Engineer: What chemical problem does this site pose for a binder?

Analyst: It is a mixed surface. The target is an MBL fold metallo-hydrolase from Bacillales, and the site combines greasy patches with lysines, acidic residues and the exposed backbone of a strand. A binder has to cover the first, pair charges with the second and hydrogen-bond to the third. Every structure and every outcome discussed here is computed, not measured, so whether any of these designs binds is unknown.

Engineer: Here are the two chains, the target first.

Target sequence: MSFDKLKAVILTHHDVDHIGCLPEILQECGDHIKVYAHELDKPYIQGEIPLLKDSHLVHRPKGKVDDTLIDGQELPFCGRIHVIHTPGHTPGHISLYLRQSKTLIAGDSMYSVSGVLGGIHVPTTPDMDAARLSLKKYLDLDIASVVCYHGGLSNVHVNDQILGLSGELIYSELKQPRK

Starting binder, a 70-residue minibinder: MRRRRSFLILIFDNGDDDDDDDILVVLEIIDDDDDVITVRVYIIDPNGKPVEATEWRLIRRNGKLYLVPV

Predicted structure:
């Protein structure tokens, strides 16, 4: 697969380990690609402000963001990509829903273990209230597959798994005497 | 103990003028040891299920970048 065919890069969020290759990609491909990110994460990615989780790093990766994304935006790639603003992990964290394949690219909004969704990774999530609200956005989607950055693919009963993680599992509330 | 990973979402042109045929790749950098970059990829075509592929490489050949299977 040749990077001469690369037309866009999408950054889900600004953590140092997600922007680490951006300078190298821009050096090789920067004249023919567009870089997309959420408007709230753009200043971090461009090096205008210190990274949220690694604010002590002075010499860290940075790169241009050509186009900003907002919640509910549709991108004209791969059929149609639906952008979902899913803050909590970072202020500008986004997830992507690929409508034709019913695939959610969840980024760091969720993790998985051996095909089972594990929910929000608490130690790396500064805003848990925002993160919980973000998971509820997935309940409106018909999802066949989830790609988590940590733990990988989940593709069995995904809608039911997400319902349980969001705390919206009616069966558990009706049957549990105390939690 | 936590291991940080490097992730990018890449959109590749599939050679047609139709944007619906573009290929999305989720690239995970597993090992960046000197001149060898080992990656995991999730390849999503618009009509297919995601395919996980391990032990791919990000290489430079004749001054150009490629993703290749091992």
């Amino acid at each position: 697969m040749s990077f001469d065919k690369l037309k866009a890069v999408i950054l889900t969020h600004h953590d140092v380990d997600h922007i680490g290759c951006l300078p190298e990609i821009l050096q090789e491909c920067g004249d023919h690609i567009k870089v997309y990110a959420h408007e709230l994460d753009k200043p971090y990615i461009q090096g205008e402000i210190p990274l949220l989780k690694d604010s002590h790093l002075v010499h860290r990766p940075k790169g241009k963001v050509d186009d900003t994304l907002i919640d509910g935006q549709e991108l004209p790639f791969c059929g149609r990509i639906h952008v979902i603003h899913t803050p909590g992990h970072t202020p500008g964290h986004i997830s992507l829903y690929l409508r034709q394949s019913k695939t959610l690219i969840a980024g760091d909004s969720m993790y998985s273990v051996s095909g089972v969704l594990g929910g929000i990774h608490v130690p790396t999530t500064p805003d848990m209230d925002a993160a919980r609200l973000s998971l509820k956005k997935y309940l409106d989607l018909d999802i066949a597959s989830v790609v988590c950055y940590h733990g990988g693919l989940s593709n069995v009963h995904v809608n039911d798994q997400i319902l349980g993680l969001s705390g919206e599992l009616i069966y558990s509330e009706l049957k549990q005497p105390r939690k | 103990m936590r291991r940080r990973r490097s992730f990018l979402i890449l959109i590749f042109d599939n050679g047609d003028d139709d944007d619906d045929d573009d290929i999305l790749v989720v690239l995970e950098i597993i090992d960046d040891d000197d001149d060898v970059i080992t990656v995991r990829v999730y390849i999503i075509d618009p009509n297919g299920k995601p395919v996980e592929a391990t032990e791919w490489r990000l290489i430079r050949r004749n001054g150009k970048l490629y993703l290749v299977p091992v």

Engineer: The first candidate carries I29F, I44Y, R60K and L67N. In the binder, I29 packs on target C21, I44 on L98, R60 forms a salt bridge with E28, and L67 pairs backbone to backbone with M1 while covering M1 and F3. Gain, loss or no change in predicted binding from these substitutions?

Analyst: Loss, by the prediction, so the start remains the running best. F29 keeps C21 and Y44 adds T103 to L98, but K60 and N67 have no steady contact with the target. Polar N67 probably suits the greasy M1 and F3 poorly, though the four changes aren't separated.

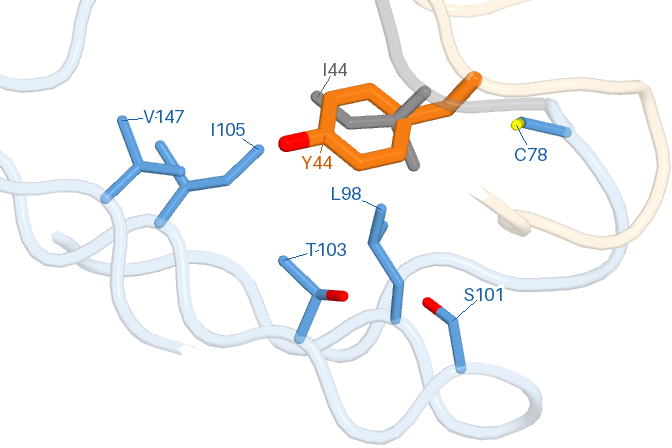
Close-up of I44Y near target residues L98, T103, I105 and V147, with the old side chain gray, the new one orange and the target blue. In every panel, a dashed line is a polar contact in that particular model; the description keeps to bonds found in a majority of the models.

Engineer: Next, from the same start, come F7W, F12L, V26L and L58F. Binder F7 pairs with the backbone of D17 and packs on H18 and Y149. F12 covers M1, F3, K5 and L6, V26 touches I105 and Y149, and L58 touches F3. Should I expect this to leave predicted binding intact, or change it?

Analyst: Change it, for the worse, and by a large predicted margin. The running best stands. W7 and F58 keep their contacts, and L26 trades I105 for V147. L12 holds only M1 and L6, perhaps because leucine is smaller than phenylalanine and covers less, but the blame can't be assigned to it alone.

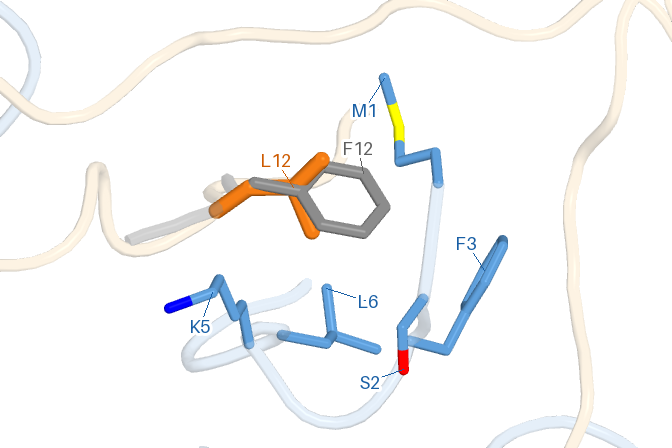
Close-up of F12L with target residues M1, F3, K5 and L6.

Engineer: Now L24K, E28R, K64R and Y66D. Binder L24 packs on L98 and I105, E28 has no steady contact, K64 packs on D4 and bridges to it, and Y66 packs on S2. Will this candidate engage the target more strongly in the prediction?

Analyst: No, far less strongly, and it is set aside. K24 leaves L98 and I105 for M1, R28 still finds nothing steady, R64 keeps the salt bridge, and D66 only grazes M1, S2 and F3. A likely contributor is the charge on K24, which is a poor match for a nonpolar patch. Binder D19 also loses its contacts with K7, P76 and C78.

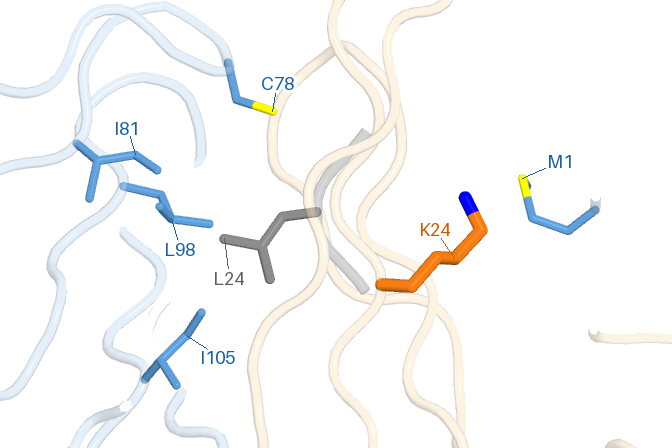
Close-up of L24K with target residues M1, L98 and I105.

Engineer: Still from the start, the next candidate has R4L, R5K and F7I. R4 grazes V16, R5 grazes D17 and Y149, and F7 has the D17 pairing and the H18 and Y149 packing already described. Will the target be bound less tightly, as predicted?

Analyst: No, more tightly by the prediction, so L4, K5 and I7 are carried forward. I7 keeps every contact of F7, and its backbone adds a hydrogen bond to H18. L4 now packs on P61, a plausible match of nonpolar surfaces, while K5 still only grazes the target. Which substitution matters most isn't isolated.

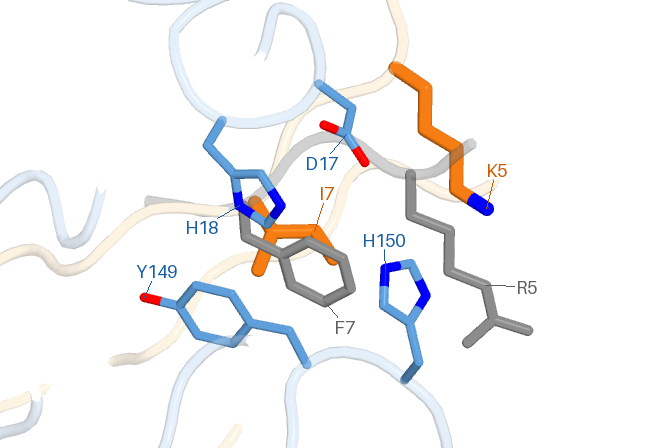
Close-up of F7I and R5K with target residues D17, H18 and Y149.

Engineer: On that new running best, take L4S, L24E, I43V and I44T. L4 sits on P61, L24 on L98 and I105, I43 grazes M1, and I44 packs on L98. I was wondering whether you might tell me if this makes a weaker binder, as predicted.

Analyst: Yes, a far weaker one by the prediction, and none of it is kept. S4 and V43 have no steady contact, while E24 and T44 hold on to L98 alone. The charge on E24 probably sits badly against L98 and I105, as K24's may have. I7 also loses its backbone bond to H18, so the damage is spread out.

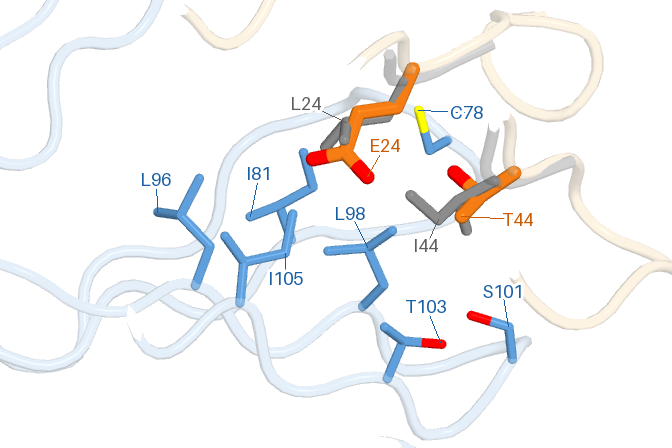
Close-up of L24E and I44T with target residues L96, L98, T103 and I105.

Engineer: Then I7V, L24T and Y66W. I7 has its backbone bonds to D17 and H18 and packs on H18 and Y149, L24 covers L98 and I105, and Y66 packs on S2. Gain, loss or no change in the prediction?

Analyst: No change to speak of, so the running best stays. V7 loses the H18 backbone bond but keeps the rest, T24 keeps L98 but not I105, and W66 adds M1 to S2. The larger aromatic ring of W66 may offset small losses elsewhere. T24, polar but uncharged, is at least tolerated in this company.

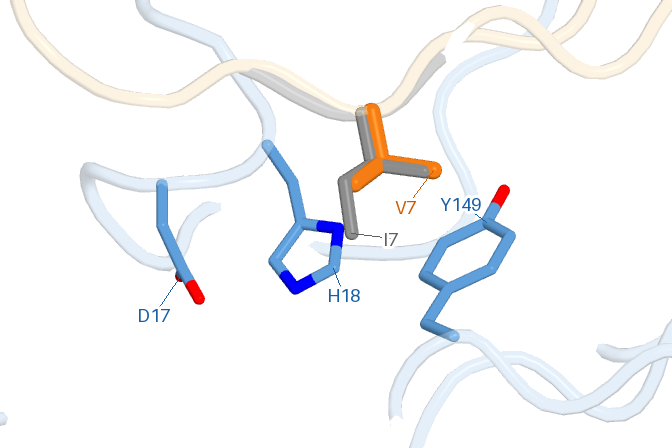
Close-up of I7V with target residues D17, H18 and Y149.

Engineer: What about K5H, I7Y, F12E and Y66S? K5 grazes V16, D17 and G20, while I7, F12 and Y66 have the contacts already given. Should I expect predicted binding to be left intact, or changed?

Analyst: Changed, for the worse, and heavily so in the prediction. The candidate is dropped. H5 packs on D17, but Y7 loses both backbone partners and Y149, keeping only H18. E12 merely grazes K5, and S66 has no steady contact. A charged glutamate is probably a bad fit where F12 covered M1, F3 and L6, though Y7 may cost as much.

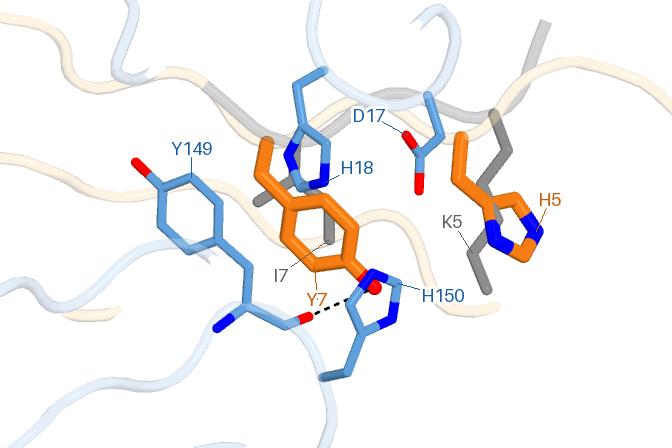
Close-up of I7Y and K5H with target residues D17, H18 and Y149.

Engineer: Next are S6D, I11L and N47Y. The side chain of S6 hydrogen-bonds to the backbone of G20 and C21. I11 pairs with K7 and A8 and packs on A8, I10 and F77, and N47 grazes Q100. Will the binder engage the target more strongly, by prediction?

Analyst: No, about as strongly, so nothing is carried forward. D6 keeps the bonds of S6, L11 keeps the pairing while swapping I10 for K7, and Y47 now packs on Q100. The near-tie fits how little changes: isoleucine and leucine are both greasy and similar in size.

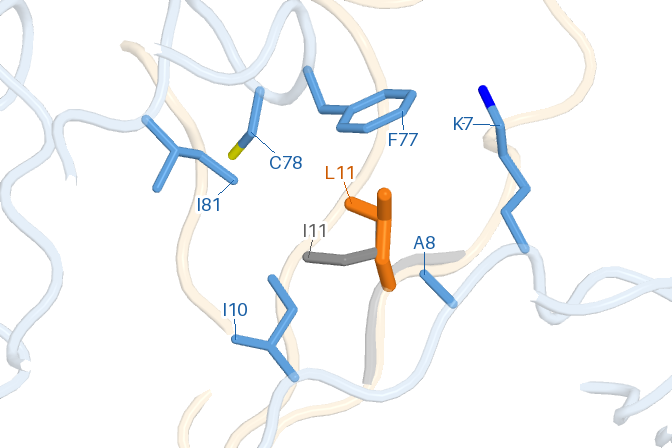
Close-up of I11L with target residues K7, A8, I10 and F77.

Engineer: Now S6G, I9T, D18N and Y42F. S6 has those G20 and C21 bonds. I9 pairs with the backbone of I10 and packs on I10, L96 and I105, D18 touches nothing steadily, and Y42 packs on V147 and G152. Will the target be bound less tightly in the prediction?

Analyst: No, more tightly, as predicted. G6, T9, N18 and F42 all join the running best. G6 gives up the side-chain bonds, and T9 trades its packing for a hydrogen bond to Y149 while keeping the I10 pairing. N18 still touches nothing. F42 adds L153, where losing tyrosine's hydroxyl may suit a nonpolar neighbor. The gain belongs to the set.

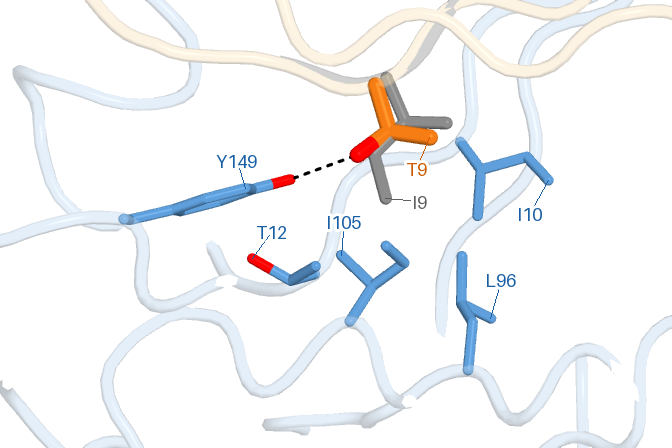
Close-up of I9T with target residues I10, L96, I105 and Y149.

Engineer: From there, D13S, I30V and G48Q. D13 pairs with the backbone of K5 and packs on K5 and K7, I30 has no steady contact, and G48 grazes S101. I was wondering whether you might tell me if this is predicted to be a weaker binder.

Analyst: Not weaker, just equivalent in the prediction, and the running best is unchanged. S13 keeps the backbone pairing and the K7 contact, losing only its packing on K5. V30 and Q48 have no steady contact. The surviving backbone pairing may explain why so little is lost.

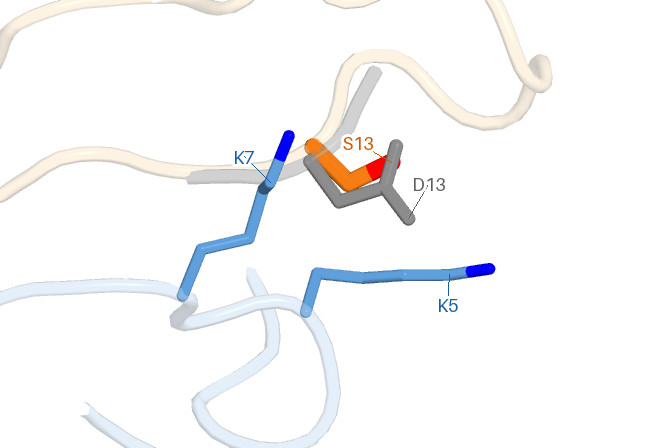
Close-up of D13S with target residues K5 and K7.

Engineer: D13S returns, now with M1L and V26I. The binder's own M1 grazes target E24, and V26 packs on I105, V147 and Y149. Gain, loss or no change in predicted binding?

Analyst: Loss, by the prediction, so these are discarded. I26 keeps all three contacts and S13 behaves as before, while L1 touches nothing steadily. Elsewhere, I7 loses its backbone bond to H18, L8 loses I25 and I44 loses T103. The contacts don't show which substitution causes that.

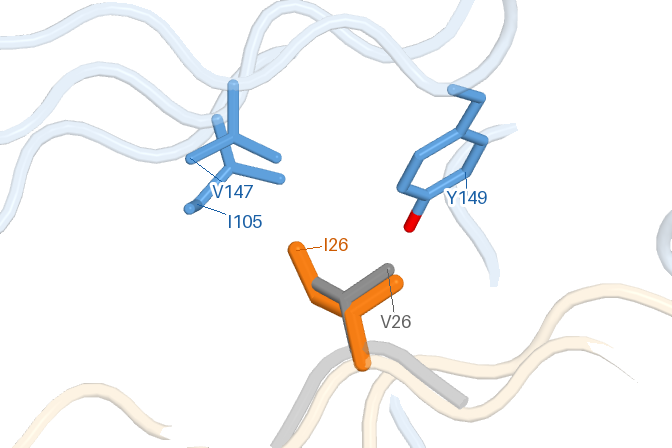
Close-up of V26I with target residues I105, V147 and Y149.

Engineer: Then L8I, F12Y and L67F. L8 packs on C21 and I25, F12 on M1, F3, K5 and L6, and L67 pairs with M1 and covers M1 and F3. Should I expect predicted binding to stay intact, or change?

Analyst: Change, for the worse, in the prediction, and the running best holds. I8 loses C21 but reaches V9 and L11, and F67 keeps everything L67 had. Y12 gains a side-chain hydrogen bond to the backbone of S2 but drops F3, and L10 loses F3 too. The added polar hydroxyl may not repay that lost greasy contact.

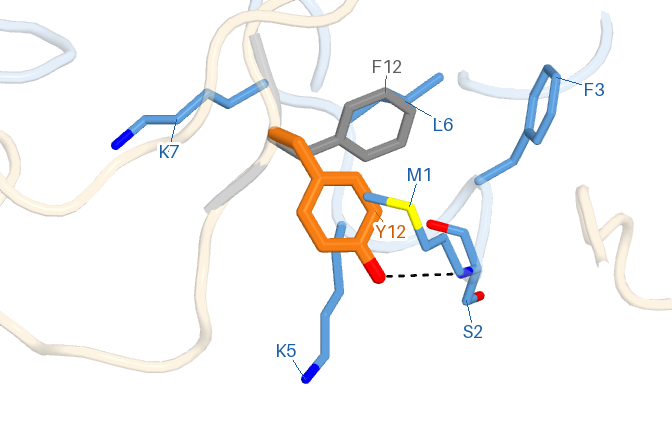
Close-up of F12Y with target residues M1, S2, F3, K5 and L6.

Engineer: Next, L10A, R40E, N47G and R60M. L10 packs on F3, L6 and V9, R40 touches nothing steadily, N47 grazes Q100, and R60 bridges to E28. Will this engage the target more strongly, as predicted?

Analyst: No, much less strongly by the prediction, so it is rejected. A10 only grazes L6 and A8, E40 has no steady contact, and G47 gains a backbone bond to Q100. M60 barely meets E28. Alanine is probably too small to fill leucine's place, and uncharged methionine can't form the salt bridge.

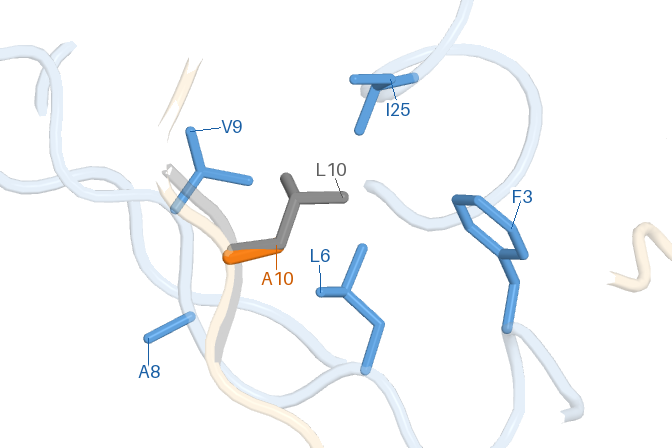
Close-up of L10A with target residues F3, L6, A8 and V9.

Engineer: And L4F, D13S, P46V and L67S? L4 now packs on E24, P46 packs on C78, and D13 and L67 are as described. Will the target be bound less tightly in the prediction?

Analyst: Yes, much less tightly, as predicted, and nothing is kept. F4 moves to V16, R60 and P61 of the target. V46 keeps C78 and S13 keeps its pairing. S67 hydrogen-bonds to the backbone of M1 but no longer packs on M1 or F3, probably because serine is small and polar. The binder's R60 also loses E28.

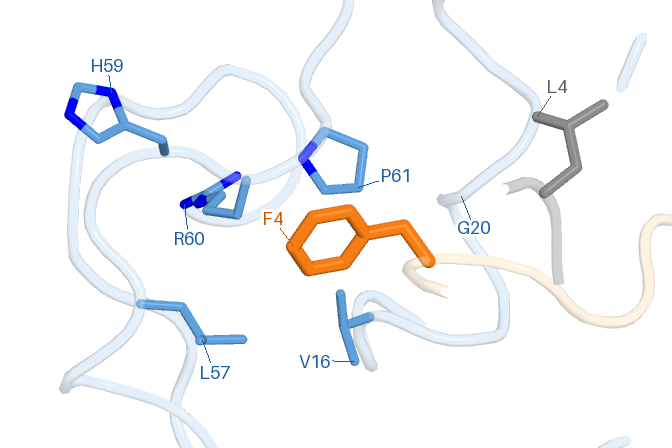
Close-up of L4F with target residues V16, G20, R60 and P61, the old binder laid onto the new pose.

Engineer: Now I7L, D22E and P46Q. I7 and P46 have the contacts already given, and D22 packs on K7 and bridges to it. I was wondering whether you might tell me if this makes a weaker binder, by prediction.

Analyst: Yes, a weaker one in the prediction, so the running best stands. L7 shifts its backbone pairing from D17 to H18. E22 keeps the K7 bridge and adds F77 and the backbone of C78. Q46 has no steady contact, perhaps because its polar side chain suits C78 less well, and D19 and D20 lose their backbone bonds to C78 and G79.

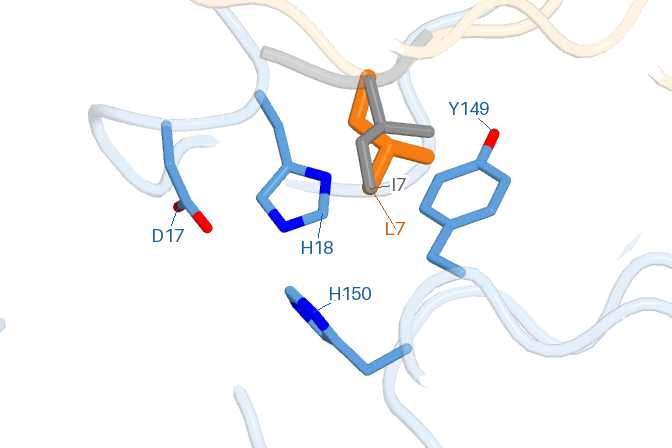
Close-up of I7L with target residues D17, H18 and Y149.

Engineer: Which design stands as the overall best?

Analyst: The one carrying R4L, R5K, S6G, F7I, I9T, D18N and Y42F, predicted to bind better than the start.

Final binder sequence: MRRLKGILTLIFDNGDDNDDDDILVVLEIIDDDDDVITVRVFIIDPNGKPVEATEWRLIRRNGKLYLVPV

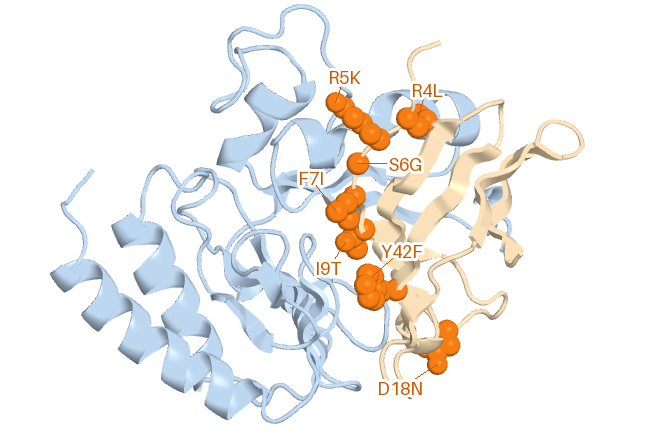
The whole final complex, target pale blue and binder pale orange, with the side chains that differ from the start as orange spheres.

Engineer: So what does this target want from a binder?

Analyst: The predictions favor a first strand that keeps its backbone bonds along the target, with I7 at D17 and H18, T9 at I10 and I11 at K7 and A8. At position 7, isoleucine sits in both improved designs and valine in a near-tie, while tryptophan, tyrosine and leucine appear only in losing sets.

Around target M1, F3 and L6, they favor large greasy side chains: F12, L10 and L67. Every candidate that changes one of these is predicted to be worse, though always alongside other substitutions. Position 24 needs an uncharged side chain over L98 and I105. Leucine serves, threonine is tolerated, and both lysine and glutamate come with large losses. Position 66 favors an aromatic residue near S2, since aspartate and serine fare badly in their sets.

For charge, D19 and D22 suit K7, K64 suits D4, and R60 suits E28. D13 is less clear, because D13S appears in a near-tie as well as in losses. F42 suits V147 and L153, and P46 is best left alone near C78. The main things to avoid are charge on the greasy patches, small side chains where large ones fill space, and anything that disturbs the first strand's pairing. Because substitutions came in groups, these remain leanings rather than rules.